The target is a helix-turn-helix domain protein from Oscillospiraceae.

Target sequence: MKEVKSNVITGKEFKEIREYKGLSLRDVAKFCDVSPQLIGQIEQGKKYFTENNYQQIIDAMNLATVAKASGELEKHKGIKLTTNK

Starting nanobody, numbered sequentially along the chain: QVQLVESGGGLVQAGGSLRLSCAASESISSFYAMGWFRQAPGPEREFVATILIGSGFTYYRNSVKGRFTISRDNAKNTVYLQMNNMKPEDTAVYYCAATKDKILRPPDFFDYWGQGTQVTVSS

Structure prediction before any mutation:
């Protein structure tokens, strides 16, 4: 697998940021195709971010952050699958 | 120095449409995310929509989903908010915002802000 781009955070750093924001693994997984189990394994160092999943997972944490701050996190039932290019 | 300039605000009747524009002073591809927020009379600015510039993923506040569409034109360094089927509750000052940080941090989320454009929906 290829290394991810510069400015990449590690699984441990991801966990620290996610927990600081008060987000569960399930909260993040609502916004991407990656399971909470795989995200957790990445955080534990049992699996690694890949070129295919890194940006998805980071974007998902950011979207969960916005949803939480907007009071909409519990209402969100699934990931958004569309892109608007 | 990043500058964001909103335009397209105005008065519209309920059920009508408006399109807001946000022109950036540099290539929007340099941003991680851009978005729209609004502030009605009252203390809180509320999230409306965001687009993640690299992926093109969009996210909308539930109350505007299906009515508003955020989009971009990289060639014009501009992000748009198309607002359809507008309601009086959409009345607010609308702000464009952007960030280069790949980690969004509440409460501000975004580092750069426009001056705002007034949108008024009459009944």
């Amino acid at each position: 697998m290829k290394e991810v781009k510069s400015n990449v955070i590690t699984g441990k750093e991801f966990k620290e940021i996610r927990e600081y924001k008060g987000l569960s693994l399930r909260d993040v997984a609502k916004f991407c195709d990656v399971s909470p189990q795989l995200i957790g394994q990445i955080e534990q160092g049992k699996k690694y971010f890949t070129e295919n999943n890194y940006q998805q997972i980071i974007d998902a944490m950011n979207l969960a952050t916005v949803a939480k701050a907007s009071g909409e996190l519990e209402k969100h039932k699934g990931i958004k699958l569309t892109t608007n290019k | 120095q990043v500058q964001l300039v909103e335009s397209g605000g105005g008065l519209v009747q309920a059920g009508g449409s408006l399109r807001l524009s946000c022109a950036a002073s540099e290539s929007i591809s340099s941003f991680y995310a851009m978005g729209w927020f609004r502030q009605a009379p009252g203390p809180e600015r509320e999230f409306v929509a965001t687009i993640l510039i690299g992926s093109g993923f969009t996210y909308y506040r539930n109350s505007v989903k299906g009515r508003f569409t955020i989009s971009r034109d990289n060639a014009k360094n501009t992000v748009y908010l198309q607002m359809n089927n507008m309601k009086p509750e959409d009345t607010a000052v609308y702000y464009c915002a952007a960030t280069k940080d790949k980690i969004l941090r509440p409460p501000d989320f975004f580092d750069y802000w426009g001056q705002g454009t007034q949108v008024t929906v009459s009944s």

All structures here are models, and every effect on binding is predicted by scoring them rather than measured.

The first mutant combines Y to R at position 32, L to Y at position 104 and R to G at position 105, and is predicted to be severely damaging. In the starting nanobody, Y32 in CDR1 lies against the target's D59 and N62 and hydrogen-bonds to both. L104 in CDR3 rests on target N62 while its backbone bonds to target K21 and N62, and R105 only grazes that lysine. The mutant has no reliable pose, and the loss cannot be assigned to one replacement. The starting design remains the current lead.

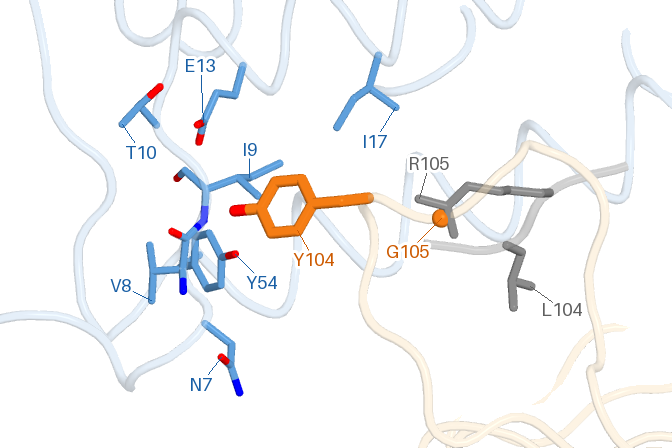
L to Y at position 104 and R to G at position 105, overlaid on the earlier pose near target I9, E13 and I17, with old side chains gray, new ones orange and target residues blue. The close-ups each come from a single predicted structure, whose polar contacts are dashed; only those that persist from model to model count as bonds in the text.

Next, I to L at position 103 is inferior by the score. The CDR3 isoleucine sits against target I17, whereas leucine reaches target I9 and I58 instead. Elsewhere, the nanobody's Y59 loses its hydrogen bond to target E72. These side chains are equal in size and similarly hydrophobic, so the position of the branch seems to matter. The lead keeps isoleucine.

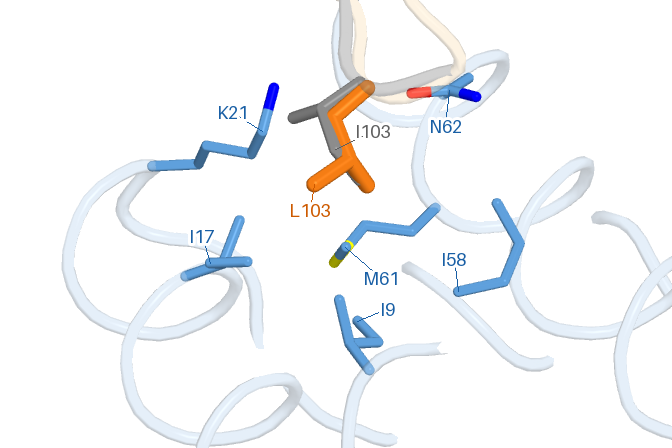
I to L at position 103, with target I9, I17 and I58.

Y to D at position 59 is computed to be unfavorable. This CDR2 tyrosine spreads over target F31, L63, V66, A67 and H76 and hydrogen-bonds to E72. The mutant cannot be placed with confidence and is dropped. A short, charged aspartate probably cannot cover such a nonpolar surface, and it may also repel the target's glutamate.

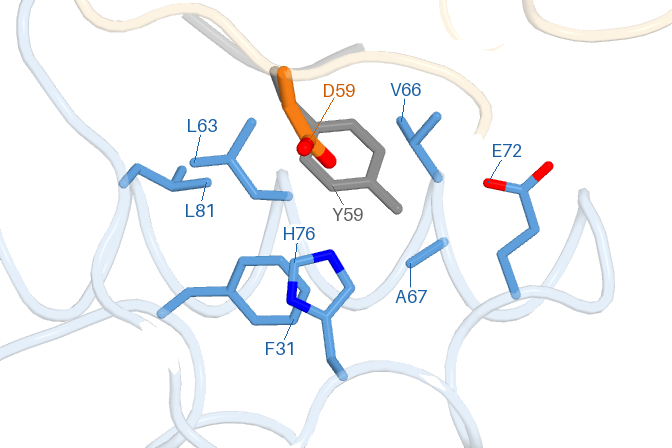
Y to D at position 59, with target F31, L63, V66, A67 and E72.

Pairing L to I at position 52 with K to G at position 102 gives a mutant that is far inferior by the score. L52 in CDR2 leans on target D59 and L63, and K102 in CDR3 bonds through its backbone to target N62. Glycine could in principle keep that bond, but it may loosen the loop, while isoleucine may fit differently from leucine. No dependable pose emerges to separate these possibilities, and neither replacement is kept.

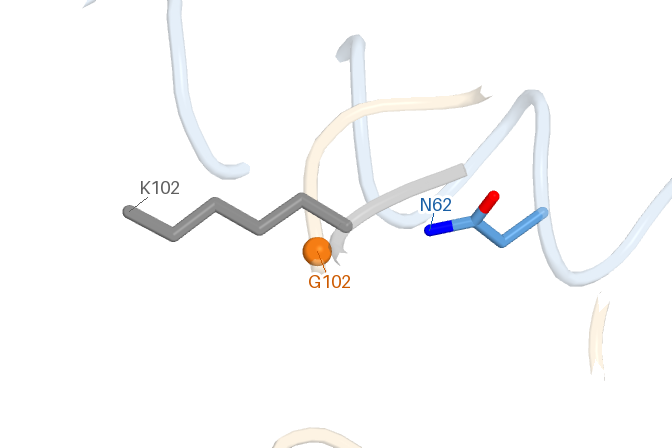
K to G at position 102, beside target N62.

I to L at position 51 together with L to Y at position 104 is predicted to be very damaging. I51 in CDR2 only brushes target N84, while L104 holds the backbone bonds to target K21 and N62. Again the binding pose is uncertain. Tyrosine at 104 is shared with the first mutant, which casts suspicion on it, though both mutants carry other changes. The current lead stands.

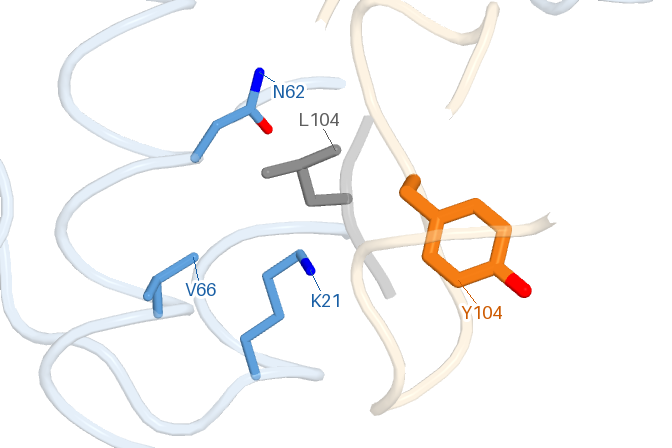
L to Y at position 104, with target K21, N62 and V66.

In CDR2, S to T at position 55 plus T to H at position 58 is computed to be unfavorable. Serine and threonine at 55 both make only glancing contact with target D59. The clearer difference is at 58, where threonine rests on N84 near the target's C-terminus and histidine finds no lasting partner. That loss may contribute, but the replacements are not separated, and both are discarded.

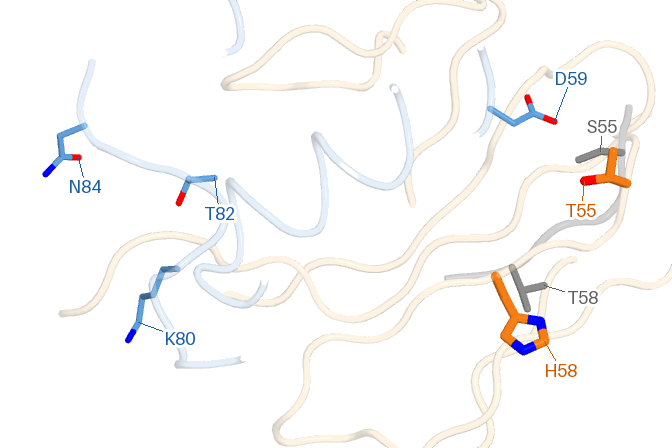
T to H at position 58 and S to T at position 55, with target D59, T82 and N84.

F to V at position 109 comes out far inferior by the score. The CDR3 phenylalanine lies across target T65, V66 and A69, neighbors on one helix. With valine the model settles on no trustworthy pose, and the lead is unchanged. Valine is still hydrophobic, so the likely problem is that it is too short to reach this surface.

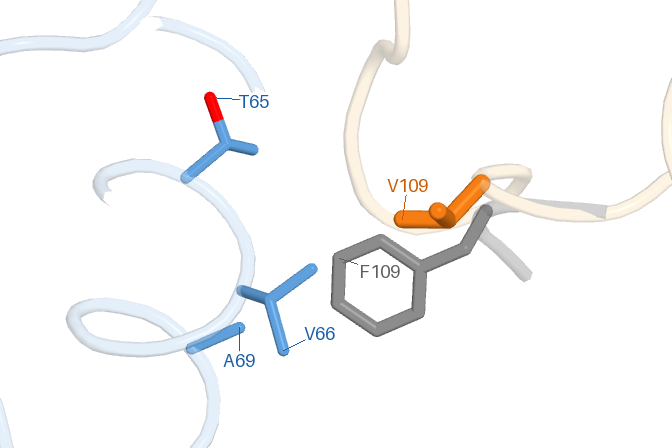
F to V at position 109, overlaid on the earlier pose with target T65, V66 and A69.

F to R at position 57 is predicted to be advantageous. The CDR2 phenylalanine rests on T83 in the target's tail. Arginine instead runs along target L63 and hydrogen-bonds to the backbone of target F31, making use of both its aliphatic stem and its polar tip. The nanobody's G56 and I70 give up their backbone bonds to target N84, which suggests that a grip on the helices is worth more than one on the tail. This mutant becomes the current lead.

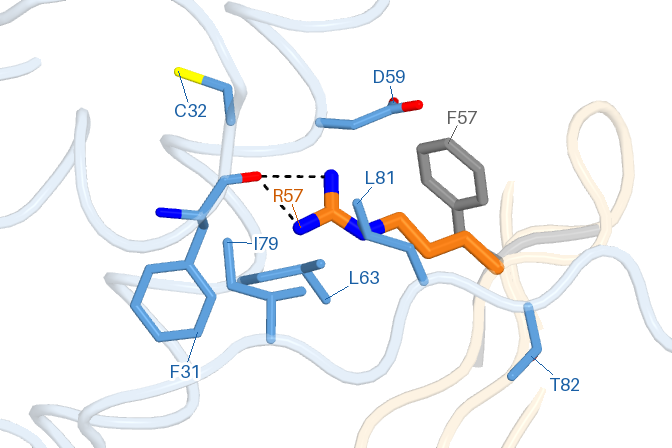
F to R at position 57, with target F31, C32, L63 and T82.

On this lead, I to T at position 103 is computed to be highly unfavorable. Isoleucine contacts target I17, and the threonine mutant has no well-defined pose. Threonine keeps the branch next to the backbone but is smaller and carries a hydroxyl, so it plausibly suits this hydrophobic neighbor less well. Isoleucine stays.

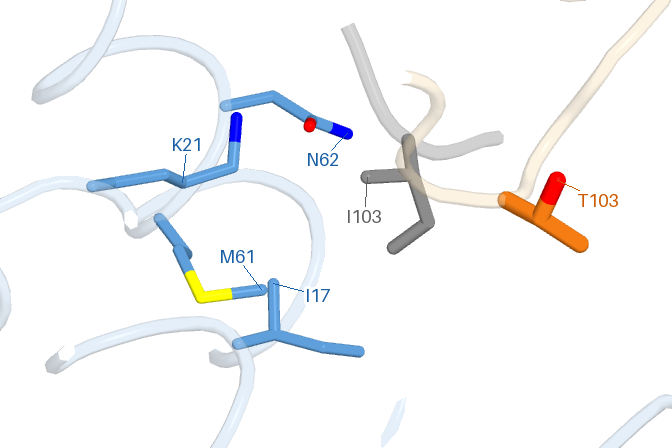
I to T at position 103, overlaid on the earlier pose with target I17, K21, M61 and N62.

A mutant with S to N at position 55, G to A at position 56 and L to F at position 104 is superior by the score. Asparagine hydrogen-bonds to target D59, which serine only skims, and an amide is a natural donor for that carboxylate. Alanine has no consistent contact. Phenylalanine keeps the backbone bonds to target K21 and N62 and extends its packing to V66. Meanwhile, the nanobody's Y59 gains contact with target L63, L52 loses it, and Y32 stops packing against target N62. The credit cannot be divided from this result, and all three replacements enter the current lead.

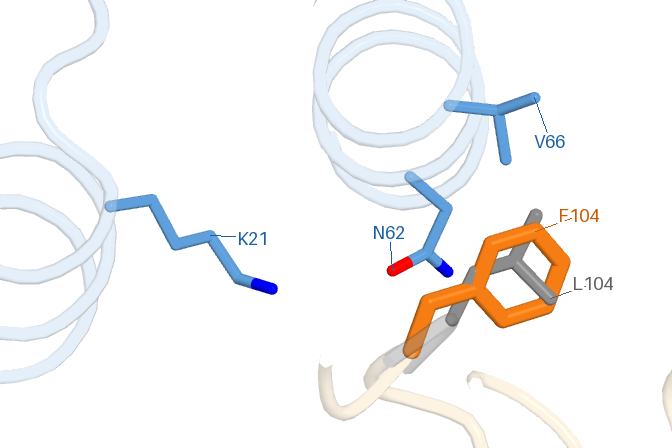
L to F at position 104, with target K21, N62 and V66.

Combining Y to R at position 59, D to E at position 101 and I to P at position 103 is predicted to be strongly damaging, and the lead is retained. D101 in CDR3 has no regular target partner, but Y59 covers target F31, L63, V66 and A67, and I103 meets target I17. No reliable pose remains. Charge on the nonpolar patch and a proline constraining CDR3 are both possible causes.

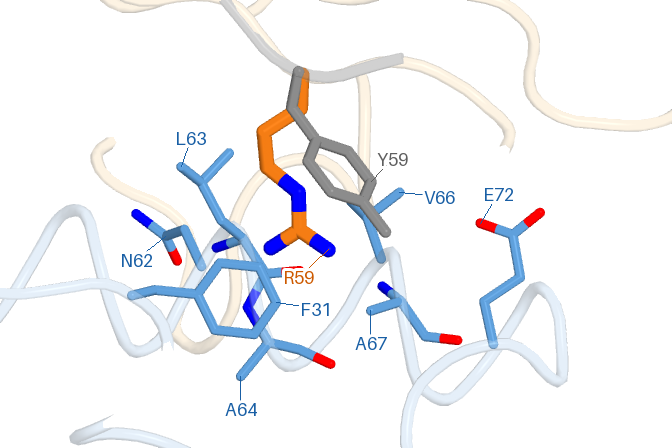
Y to R at position 59, overlaid on the earlier pose with target F31, L63, V66, A67 and E72.

R to F at position 57 with F to T at position 104 is far inferior by the score. Phenylalanine at 57 turns to target T82, abandoning arginine's contacts with F31 and L63. Threonine hydrogen-bonds to target K21 but loses N62 and V66. The nanobody shifts, and its Y59 comes off target L63 and V66. New contacts made by its Y32, F47 and F109 apparently do not compensate, so the pair is rejected.

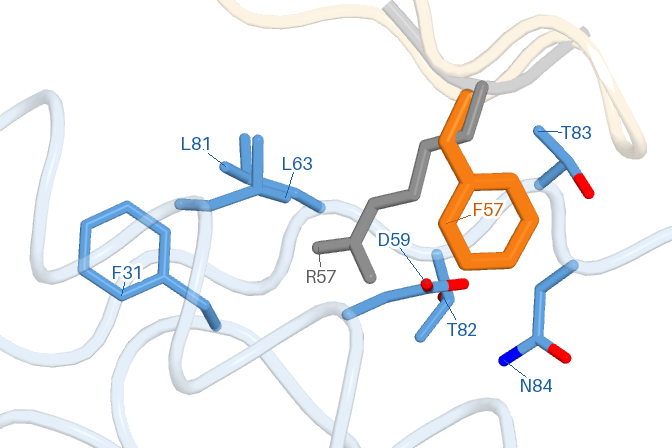
R to F at position 57, with target F31, L63, T82 and T83.

The next mutant carries I to A at position 103 and F to W at position 104, and is computed to be very unfavorable. In the lead, these residues contact target I17, K21, N62 and V66 between them. Alanine may leave a gap, and tryptophan may be too bulky to preserve the backbone bonds, but without a credible pose both ideas are conjecture. Neither replacement goes forward.

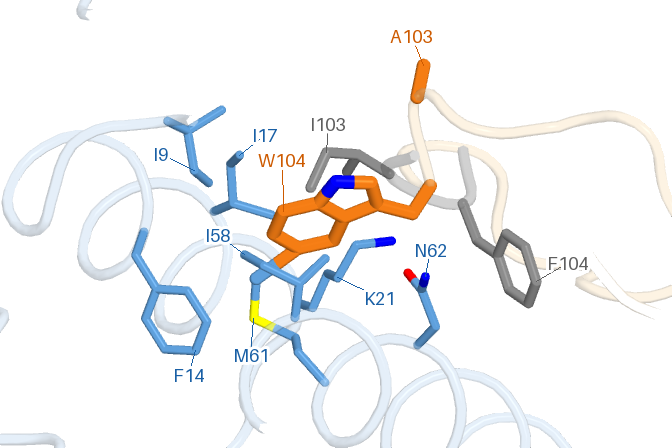
F to W at position 104 and I to A at position 103, with target I17, K21, I58 and N62.

Made alone, N to L at position 55 is predicted to be severely damaging. Leucine is about the size of asparagine but cannot hydrogen-bond to target D59, and the mutant's placement becomes uncertain. This suggests that a polar group matters next to the aspartate. The lead keeps N55.

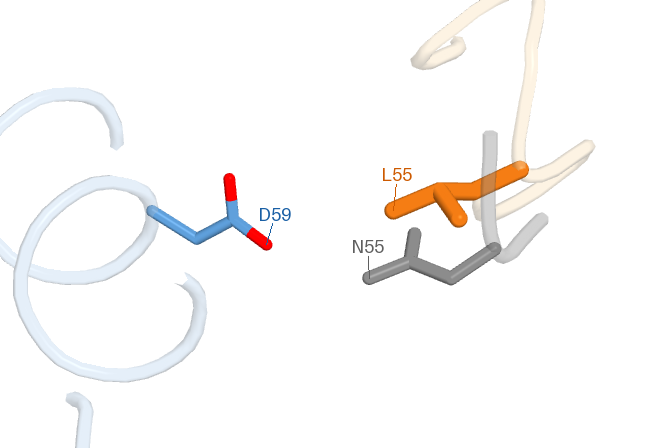
N to L at position 55, beside target D59.

A to N at position 56, F to T at position 104 and R to I at position 105 together give a far inferior score. Neither residue at 56 engages the target consistently. Threonine keeps the backbone bond to target K21 but loses N62 and V66, while isoleucine picks up target V4 and Y20, where arginine has no steady partner. In the shifted pose, the nanobody's K102 bonds to target Q55, but P106 leaves target T65 and F109 leaves A69. The new contacts seem a poor trade for that hold on the helix, and the lead stands.

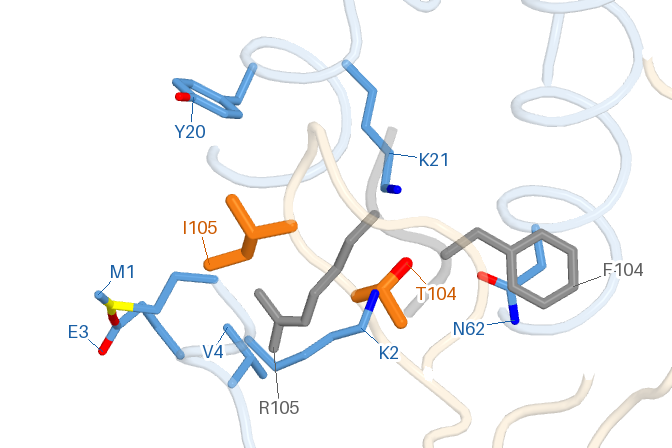
F to T at position 104 and R to I at position 105, with target V4, Y20, K21 and N62.

By itself, R to F at position 57 is computed to be strongly unfavorable. Arginine's bond to the backbone of target F31 and its contact with L63 disappear, and phenylalanine finds no stable substitute. The pose moves, pulling the nanobody's P106 off target T65 and F109 off V66. R57 therefore appears to help position the whole nanobody, including CDR3, and it stays.

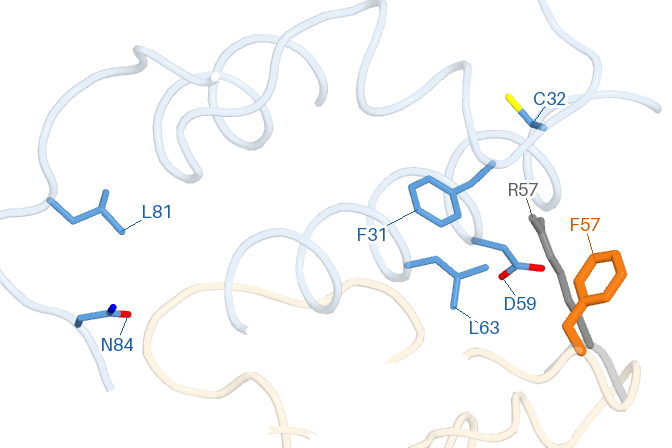
R to F at position 57, with target F31, C32, D59 and L63.

N to L at position 55, I to V at position 103 and F to W at position 109 are jointly predicted to be damaging and are not adopted. Leucine only grazes target D59, valine moves from target I17 to I9 and I58, and tryptophan covers the same T65, V66 and A69 as phenylalanine. The shifted nanobody gains a salt bridge from its K65 to target E72, but L52 loses target D59 and R57 loses F31 and L63. The penalty is smaller than for leucine at 55 alone, for reasons the contacts do not establish.

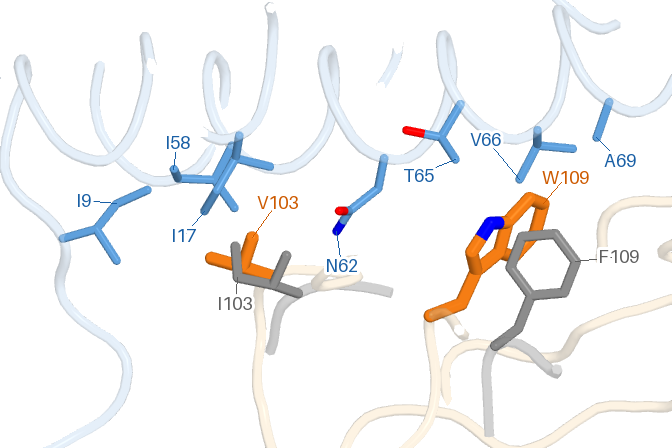
I to V at position 103 and F to W at position 109, with target I9, I17, I58, T65, V66 and A69.

F to L at position 104 together with F to L at position 109 is superior by the score, and this mutant becomes the current lead. L104 retains the backbone bonds to target K21 and N62 but gives up V66. L109 keeps target V66 and A69 while releasing T65, and the nanobody's Y32 packs against target N62 again. The contacts do not readily explain the gain. Leucine may offer enough reach with an easier fit, though neither replacement is isolated.

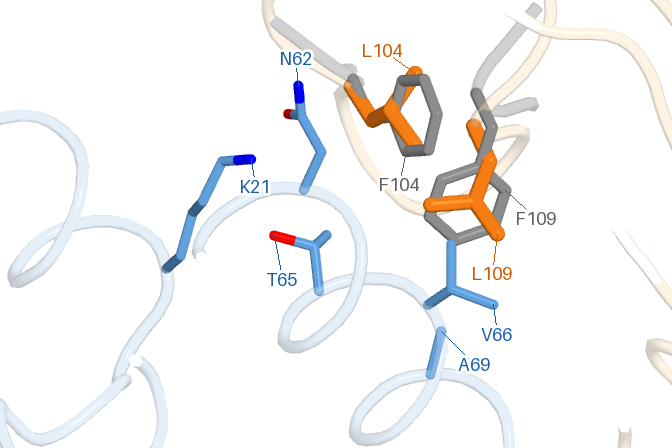
F to L at positions 104 and 109, with target K21, N62, T65, V66 and A69.

In this background, I to T at position 103 is computed to be unfavorable. Isoleucine now only brushes target I17, K21, I58, M61 and N62. Threonine is no longer near I58 or M61, and the nanobody's framework N62 stops packing against target E72. The penalty is milder than before, but even light hydrophobic contact here seems useful, and the lead keeps I103.

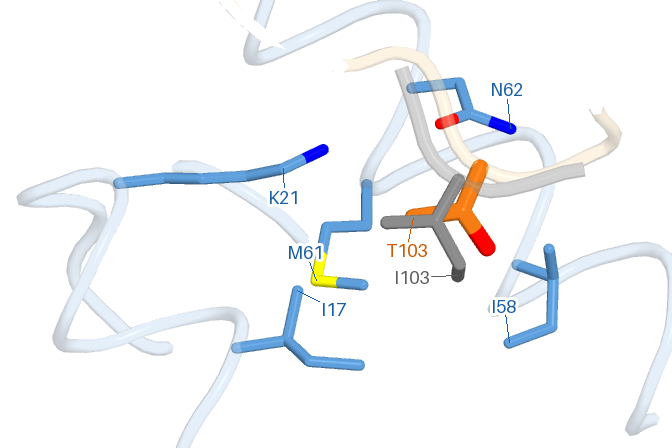
I to T at position 103, with target I17, K21, I58, M61 and N62.

The best design overall is this last lead, which is far superior to the start by the score and has a confidently modelled interface. It retains S to N at position 55, G to A at position 56, F to R at position 57 and F to L at position 109, with position 104 back to its original leucine.

Final sequence: QVQLVESGGGLVQAGGSLRLSCAASESISSFYAMGWFRQAPGPEREFVATILIGNARTYYRNSVKGRFTISRDNAKNTVYLQMNNMKPEDTAVYYCAATKDKILRPPDLFDYWGQGTQVTVSS

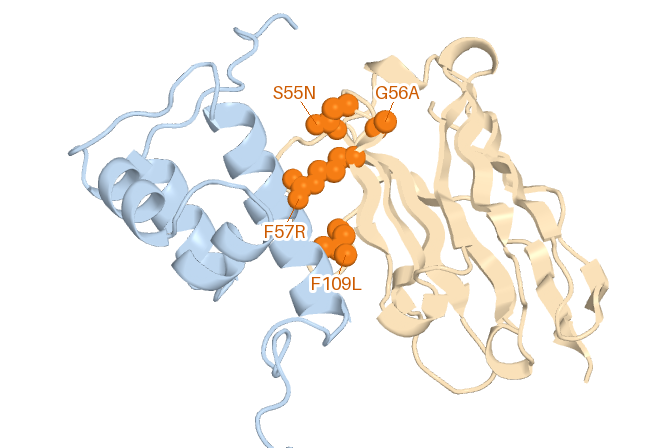
The whole final complex, with the target pale blue, the nanobody pale orange and the side chains that differ from the start as orange spheres.

The predictions favor a binder that grips the target's helical stretch from D59 to S70, with hydrogen bonds at one end and hydrophobic cover along the rest. Target D59 and N62 suit polar partners, supplied by the nanobody's Y32 and N55 and by the backbone of K102 and L104. In CDR2, the preference is for arginine at 57, reaching past target L63 to the backbone of F31, and tyrosine at 59, covering F31, V66 and A67. The nanobody's L52 and framework F47 add packing, while its R61 forms a salt bridge with target E72.

In CDR3, the predictions favor isoleucine at 103, leucine or phenylalanine at 104, and a hydrophobic residue longer than valine at 109, with P106 resting on target T65. They argue against leucine at 55, phenylalanine at 57, aspartate at 59, leucine or threonine at 103, and valine at 109. Tyrosine, tryptophan and threonine at 104 also look risky, although they appear only alongside other replacements. Contacts with the target's ends seem a poor substitute for those on its helices.